Interviewer: How can a small helical binder cover a site that mixes exposed hydrocarbon with polar and charged side chains? The target is a phage head-tail adaptor from Cellulosilyticum.

Target sequence: MRYIKFTLEQLVRVQDALGQWKESWEPIQDISVATSSKLYSTVTDDAVYRKYAPTGITMFKGFEKRGTYRILNNDITYEVQSFNTDSRITQLLLKEVVMSE

Starting minibinder: HPPPPSPRDRRRRRRLIRRALRNFWRNLQRNLDRLFARADDGGPGGPPTPAEIQSVISQDLKMFDYYLDDLEAQGGADWLDDDDDLLAAMDA

Co-folded model of the target and the binder:
Amino acid sequence: MRYIKFTLEQLVRVQDALGQWKESWEPIQDISVATSSKLYSTVTDDAVYRKYAPTGITMFKGFEKRGTYRILNNDITYEVQSFNTDSRITQLLLKEVVMSE
Amino acid sequence: HPPPPSPRDRRRRRRLIRRALRNFWRNLQRNLDRLFARADDGGPGGPPTPAEIQSVISQDLKMFDYYLDDLEAQGGADWLDDDDDLLAAMDA
């Protein structure tokens, strides 16, 4: 089991130069996360389900209950689908984000 | 107020925690493999949902927490160092 450093970012609302509210990712801090590299597949025709939610564990406990988060480094970006801080370790359910959209 | 654990006690606790973490990680992978294999075998409901995946993970986390709670009870009230011991076990 190996921990990799990621930047933790939180989705926030900011006002742009036109006065319109838009969402932006704010860097919070670096965290260490052990992620599963295992890809799960299914026999369905829907190829999107071939890459189900890698899991992660971390010692970081600072997730706000209603916050929306992602973790990223130079190689990969994960959206945090859910977090569970009730245990002594934090469990993350992750989804890989495709760069183009 | 109980005295702090000896260096020998700390090393033993860290070793036990590392073993528990490895067992948790192995069990989690095995249980997720089993969950997804059910979908691959044409089981009803299609591929696992995020909620089903989280339920499997939460069950394994509860078993891990039970084991750590048992270690804490055996080690007395000085579990104030458990985050440091857990972090050291995770880095090893």

Designer: It has to shield nonpolar surface while giving polar groups partners or access to water. Every structure and binding outcome here is a computed prediction, not a measurement. Each trial makes replacements in the parent sequence, the best binder so far.

Interviewer: What happens with E72A and Q74E, in the binder's second helix?

Designer: Predicted affinity holds about steady, so the parent sequence stays. Ala72 gives up a salt bridge to target Arg88, while position 74 has no lasting contact either way. That bridge appears dispensable here, perhaps because binder Asp69 also pairs with the arginine.

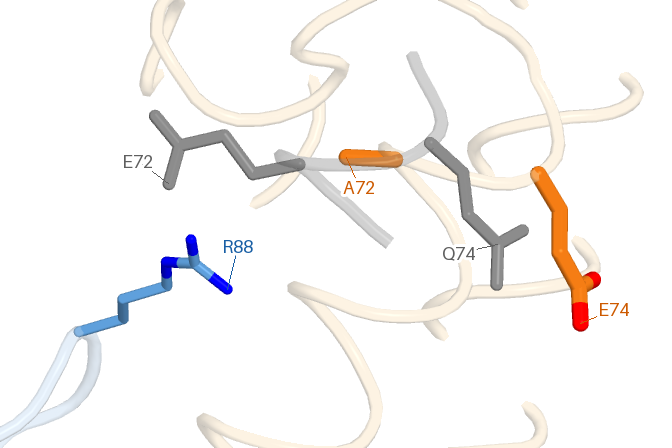
E72A and Q74E with target Arg88; old side chains are gray, new ones orange and target residues blue. Only one of the repeated predictions is pictured each time, with dashes for its possible hydrogen bonds; the discussion ignores those that don't recur across predictions.

Interviewer: And D40E, in the first helix?

Designer: It ranks about level and is not kept. Asp40 rests against target Val43, whereas the longer glutamate keeps the charge but finds no stable partner. The original contact seems to contribute little.

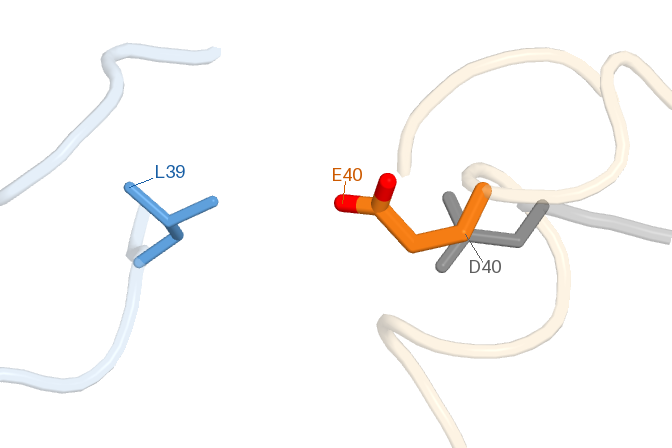
D40E with target Leu39, the old binder overlaid on the new pose.

Interviewer: What about P47M, Q54Y and D69W?

Designer: Together they are expected to reduce affinity. In the parent sequence, loop residue Pro47 lies against target Tyr49, Gln54 hydrogen-bonds to target Ser82, and Asp69 pairs with target Arg88. All three become bulkier, but the variant cannot be placed reliably, so the cause is unresolved.

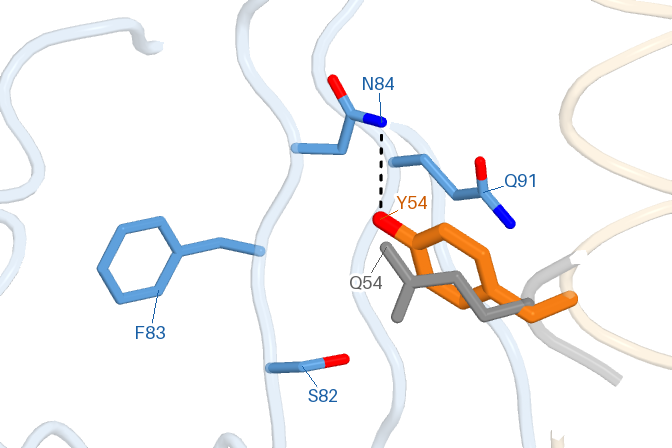
Q54Y with target Ser82, Phe83, Asn84 and Gln91.

Interviewer: How do W79F and M90L fare?

Designer: The predicted effect is neutral, and neither is adopted. Loop position 79 has no persistent target contact with either ring. In the third helix, Met90 meets target Tyr3 and Met59, while Leu90 meets target Met1 and Tyr3, plausibly an even exchange of nonpolar contacts.

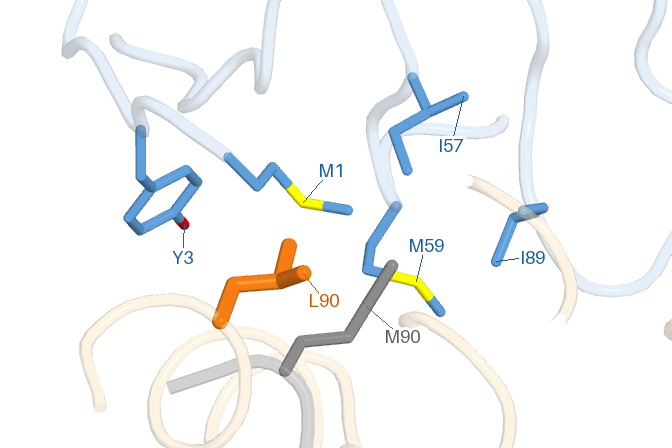
M90L with target Met1, Tyr3, Ile57 and Met59.

Interviewer: What comes of L32F with L61P?

Designer: Predicted affinity falls sharply. Binder Leu32 only grazes target Thr55, but Leu61 sits against target Ser87, Ile89 and Gln91. The variant has no dependable pose. Proline lacks the backbone hydrogen a helix needs and may disrupt the second helix, though the phenylalanine could also contribute.

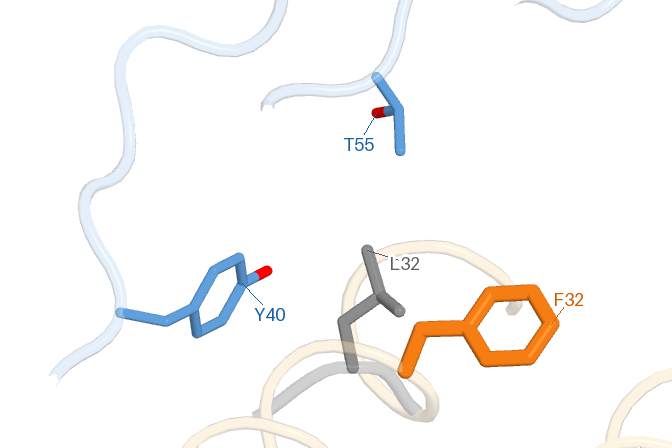
L32F with target Tyr40 and Thr55, the variant overlaid on the earlier pose.

Interviewer: And L61K with D83Y?

Designer: That pair ranks lower. Lysine brings a charge to where Leu61 meets target Ile89, which is probably costly to bury. Binder Asp83 only brushes target Met59, but with the new binding geometry uncertain, its replacement cannot be cleared of blame.

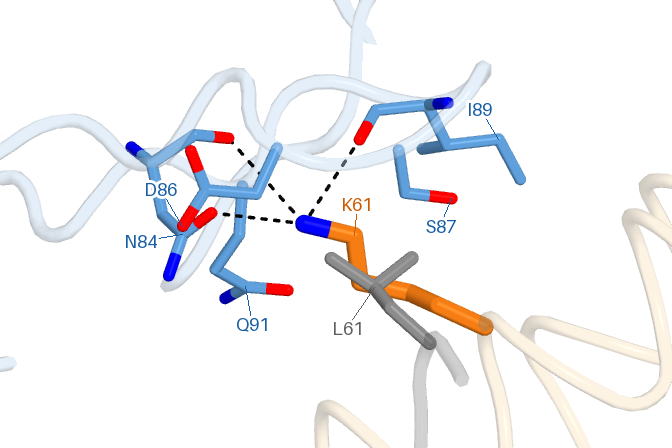
L61K with target Asn84, Ser87, Ile89 and Gln91.

Interviewer: What do L21Q, D82E and L86Y do?

Designer: They are expected to hurt affinity greatly. Binder Leu21 and Leu86 lean on target Met1 and Met59 respectively, while loop residue Asp82 has no regular partner. No trustworthy pose emerges. Leucine suits methionine's greasy side chain, and a polar amide or bulky phenol may suit it less.

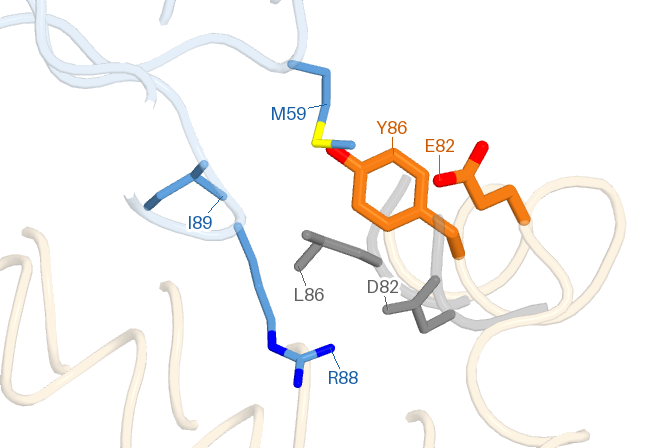
L86Y and D82E with target Met59, Arg88 and Ile89, the variant overlaid on the earlier pose.

Interviewer: How about D69E and L86Q?

Designer: The predicted effect is negative, so the starting binder remains the parent sequence. Glu69 retains the charge that pairs with target Arg88, though with longer reach, while Gln86 makes a partner of target Met59 polar. Lost hydrophobic contact is plausible, but the placement is too uncertain to tell.

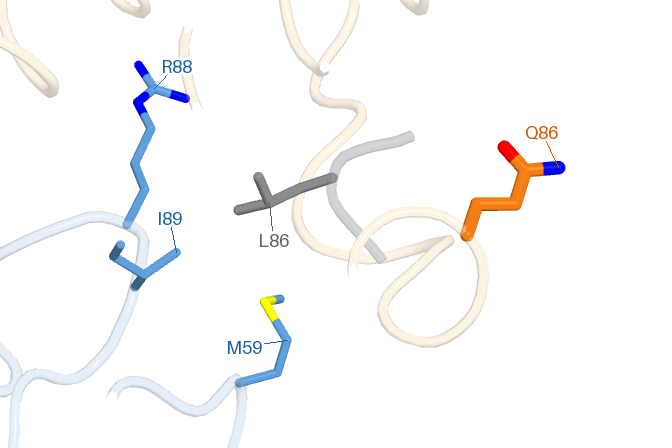
L86Q with target Met59, Arg88 and Ile89, the variant overlaid on the earlier pose.

Interviewer: What follows from I53M and D81I?

Designer: Predicted affinity rises, and both enter the parent sequence. In the second helix, Ile53 scarcely reaches target Leu93, whereas the longer, flexible Met53 settles against target Tyr52. In the loop, Ile81 lightly touches target Arg88, where aspartate has no lasting contact. Either replacement could supply the gain.

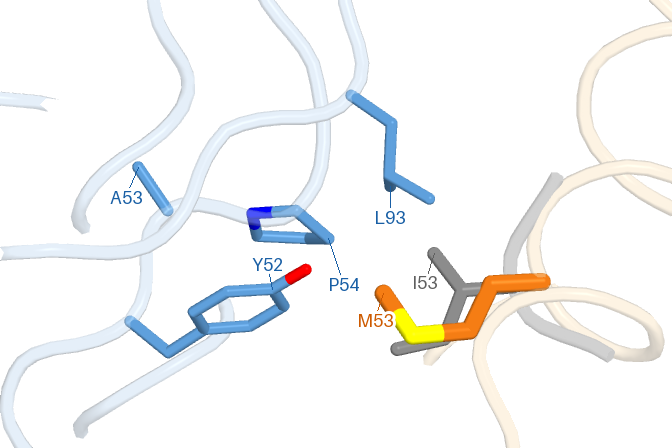
I53M with target Tyr52, Ala53, Pro54 and Leu93.

Interviewer: And L87A with M90L, in the third helix?

Designer: This ranks higher, and both carry forward. Ala87 largely withdraws from target Tyr3 and Met59, while Leu90 keeps methionine's contacts with target Tyr3, Ile57 and Met59. The contacts do not explain the gain. M90L is neutral alongside W79F, so its companion or the changed background may matter.

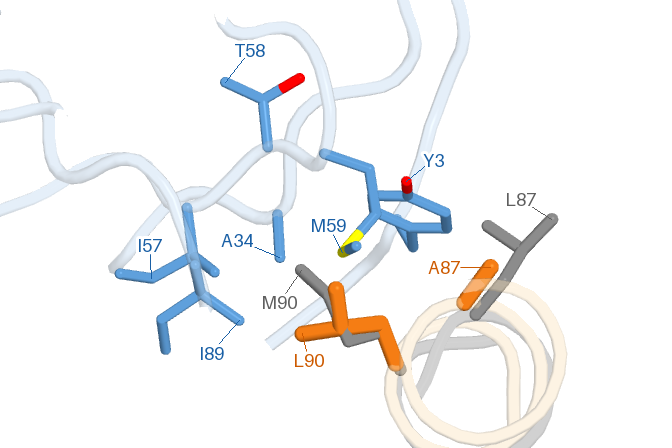
M90L and L87A with target Tyr3, Ile57 and Met59.

Interviewer: What about P50V, Q54M and D83S?

Designer: They are expected to enhance affinity, and all are kept. Binder Pro50 skims target Tyr52, whereas Val50 rests on target Leu93. Met54 trades glutamine's hydrogen bond to target Ser82 for packing across Ser82, Phe83, Asn84 and Leu93. Binder Ser83 loosens a contact with target Met59. Broader nonpolar coverage of the target's strands may explain the result, though no replacement is isolated.

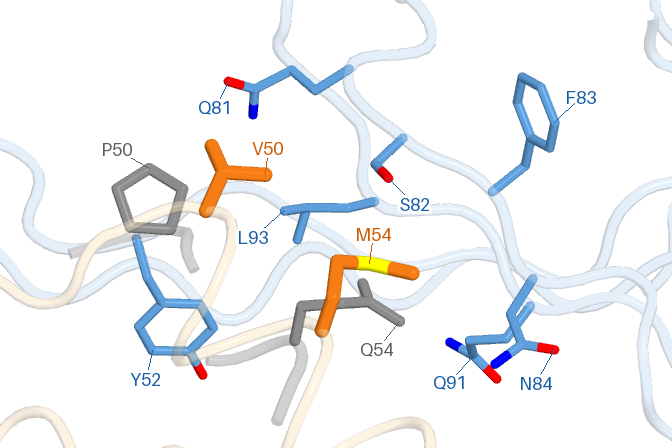
Q54M and P50V with target Tyr52, Ser82, Phe83, Asn84 and Leu93.

Interviewer: How do V50I and M54I compare?

Designer: They rank lower. Ile50 still meets target Leu93, but Ile54 retains only target Ser82, losing Phe83, Asn84 and Leu93. Isoleucine branches near the backbone and lacks methionine's reach, so shape probably matters as well as hydrophobicity.

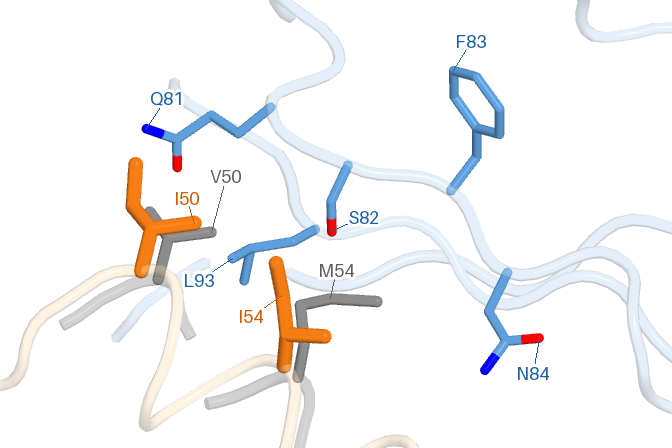
M54I and V50I with target Ser82, Phe83, Asn84 and Leu93.

Interviewer: What happens with L21E and V50A?

Designer: Predicted affinity drops steeply. Leu21's light contacts with target Met1 and Ile89 give way to glutamate grazing target Tyr3, and little Ala50 hardly reaches target Leu93. The binder shifts, its Phe24 losing target Ile89 and Gln91. Added charge and reduced nonpolar bulk may both unsettle it, despite new contacts elsewhere.

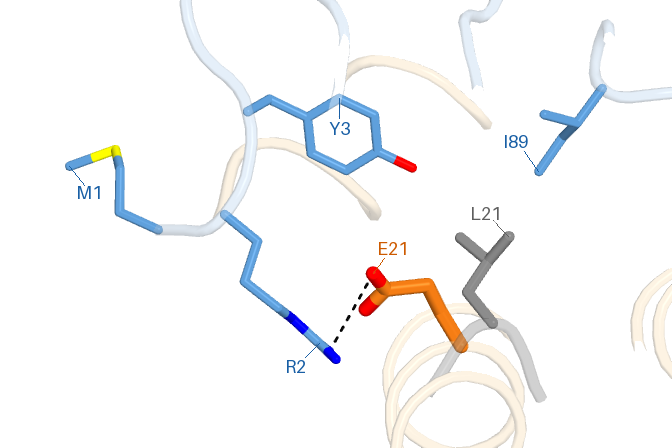
L21E with target Met1, Arg2, Tyr3 and Ile89.

Interviewer: And V50R with E72Q?

Designer: The pair is expected to hurt. Arg50 leaves target Leu93 to lie along target Gln81 and Ser82, hydrogen-bonding to the Gln81 backbone. Gln72 loses the salt bridge to target Arg88. Since that loss is tolerated in the E72A trial, giving up valine's nonpolar contact seems the likelier cause.

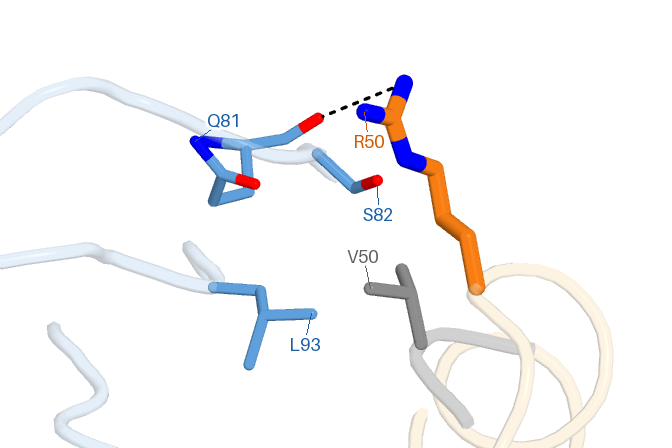
V50R with target Gln81, Ser82 and Leu93.

Interviewer: What do L21V and D65N give?

Designer: Predicted affinity falls. Val21 still brushes target Met1 but no longer Ile89. Asn65 preserves aspartate's hydrogen bonds to target Ser87 and the Arg88 backbone. With contacts so similar, the cost may lie in removing negative charge near that arginine, or in shortening the leucine.

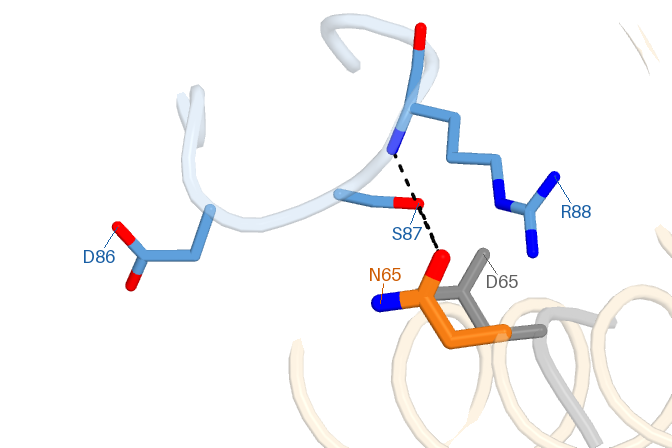
D65N with target Asp86, Ser87 and Arg88.

Interviewer: How does D82T fare?

Designer: The predicted effect is positive, and Thr82 joins the parent sequence. Neither side chain at this loop position holds a target contact, so the contacts offer no explanation. Removing a charge from an acidic stretch might favor the loop's bound shape, but that is conjecture.

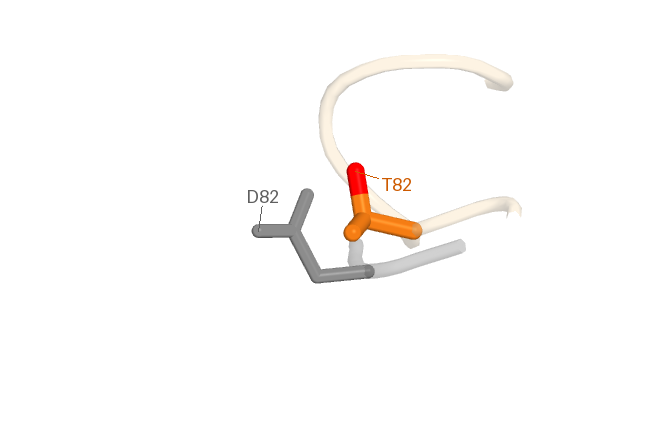
D82T, with no target residue near enough to be drawn.

Interviewer: What about I17F and D40A, in the first helix?

Designer: They rank far lower. Position 17 has no stable target contact either way, and Ala40 loses only a faint touch on target Tyr49. Elsewhere, binder Leu90 loses target Ile57 and Met59, and Leu86 loses target Arg88, although Asp65 gains a salt bridge to it. The cost may be indirect, through the third helix.

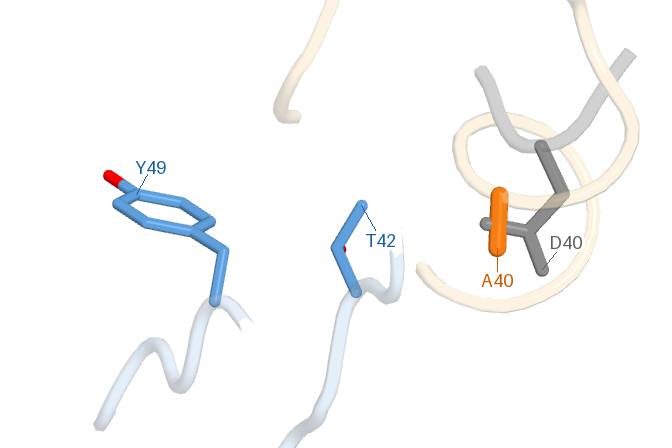
D40A with target Thr42 and Tyr49.

Interviewer: And A20P with L86V?

Designer: They are expected to reduce affinity substantially. Position 20 engages the target in neither version, but proline could distort the first helix. The shorter Val86 keeps target Met59 and loses Arg88. Backbone strain and lost reach cannot be separated here.

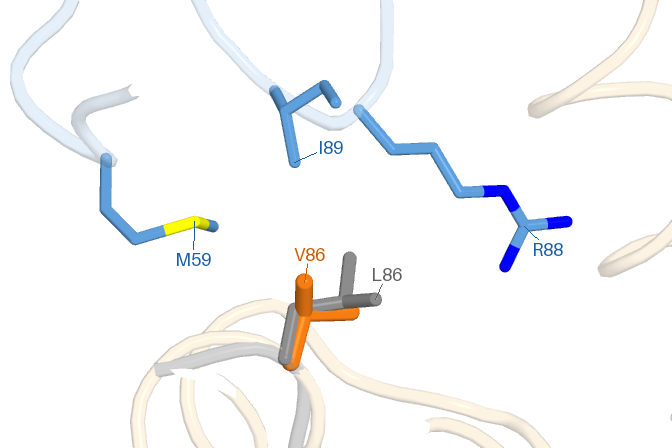
L86V with target Met59, Arg88 and Ile89.

Interviewer: Which design ranks highest overall?

Designer: The one carrying P50V, I53M, Q54M, D81I, D82T, D83S, L87A and M90L. It ranks far above the start, with a confidently modeled interface.

Final sequence: HPPPPSPRDRRRRRRLIRRALRNFWRNLQRNLDRLFARADDGGPGGPPTVAEMMSVISQDLKMFDYYLDDLEAQGGADWLITSDDLAAALDA

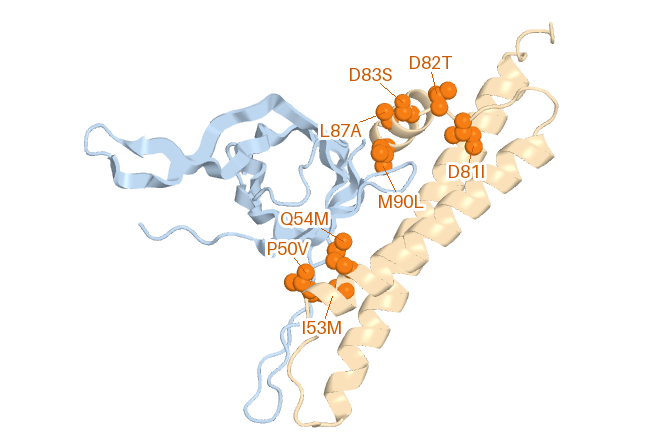
The final complex, with the target pale blue, the binder pale orange and side chains that differ from the start as orange spheres.

Interviewer: So what does this target want from a binder?

Designer: The predictions favor nonpolar side chains of suitable length across its strands. On the binder's second helix, Val50, Met53 and Ile57 gather around target Leu93, flexible Met54 spans target Ser82 through Asn84, and Leu61 covers target Ile89 and Gln91. From the first helix, aromatic Phe24 and Trp25 meet target Ile89 and Met1 respectively, though neither is varied. From the third, Leu86 and Leu90 cover target Met59, with Leu90 also reaching target Tyr3 and Ile57.

Beside the target's Ser87 and Arg88 loop, the models favor acidic partners: binder Asp65 for hydrogen bonds and Asp69 for a salt bridge, with Glu72 apparently more expendable. In the binder's own loop, they prefer threonine to aspartate at position 82.

They disfavor proline within the helices at binder positions 20 and 61, polar or charged replacements at 21, 50, 61 and 86, and shorter branched residues at 21, 54 and 86. Those cautions come from combined replacements, so each is an inference, firmest where several trials agree.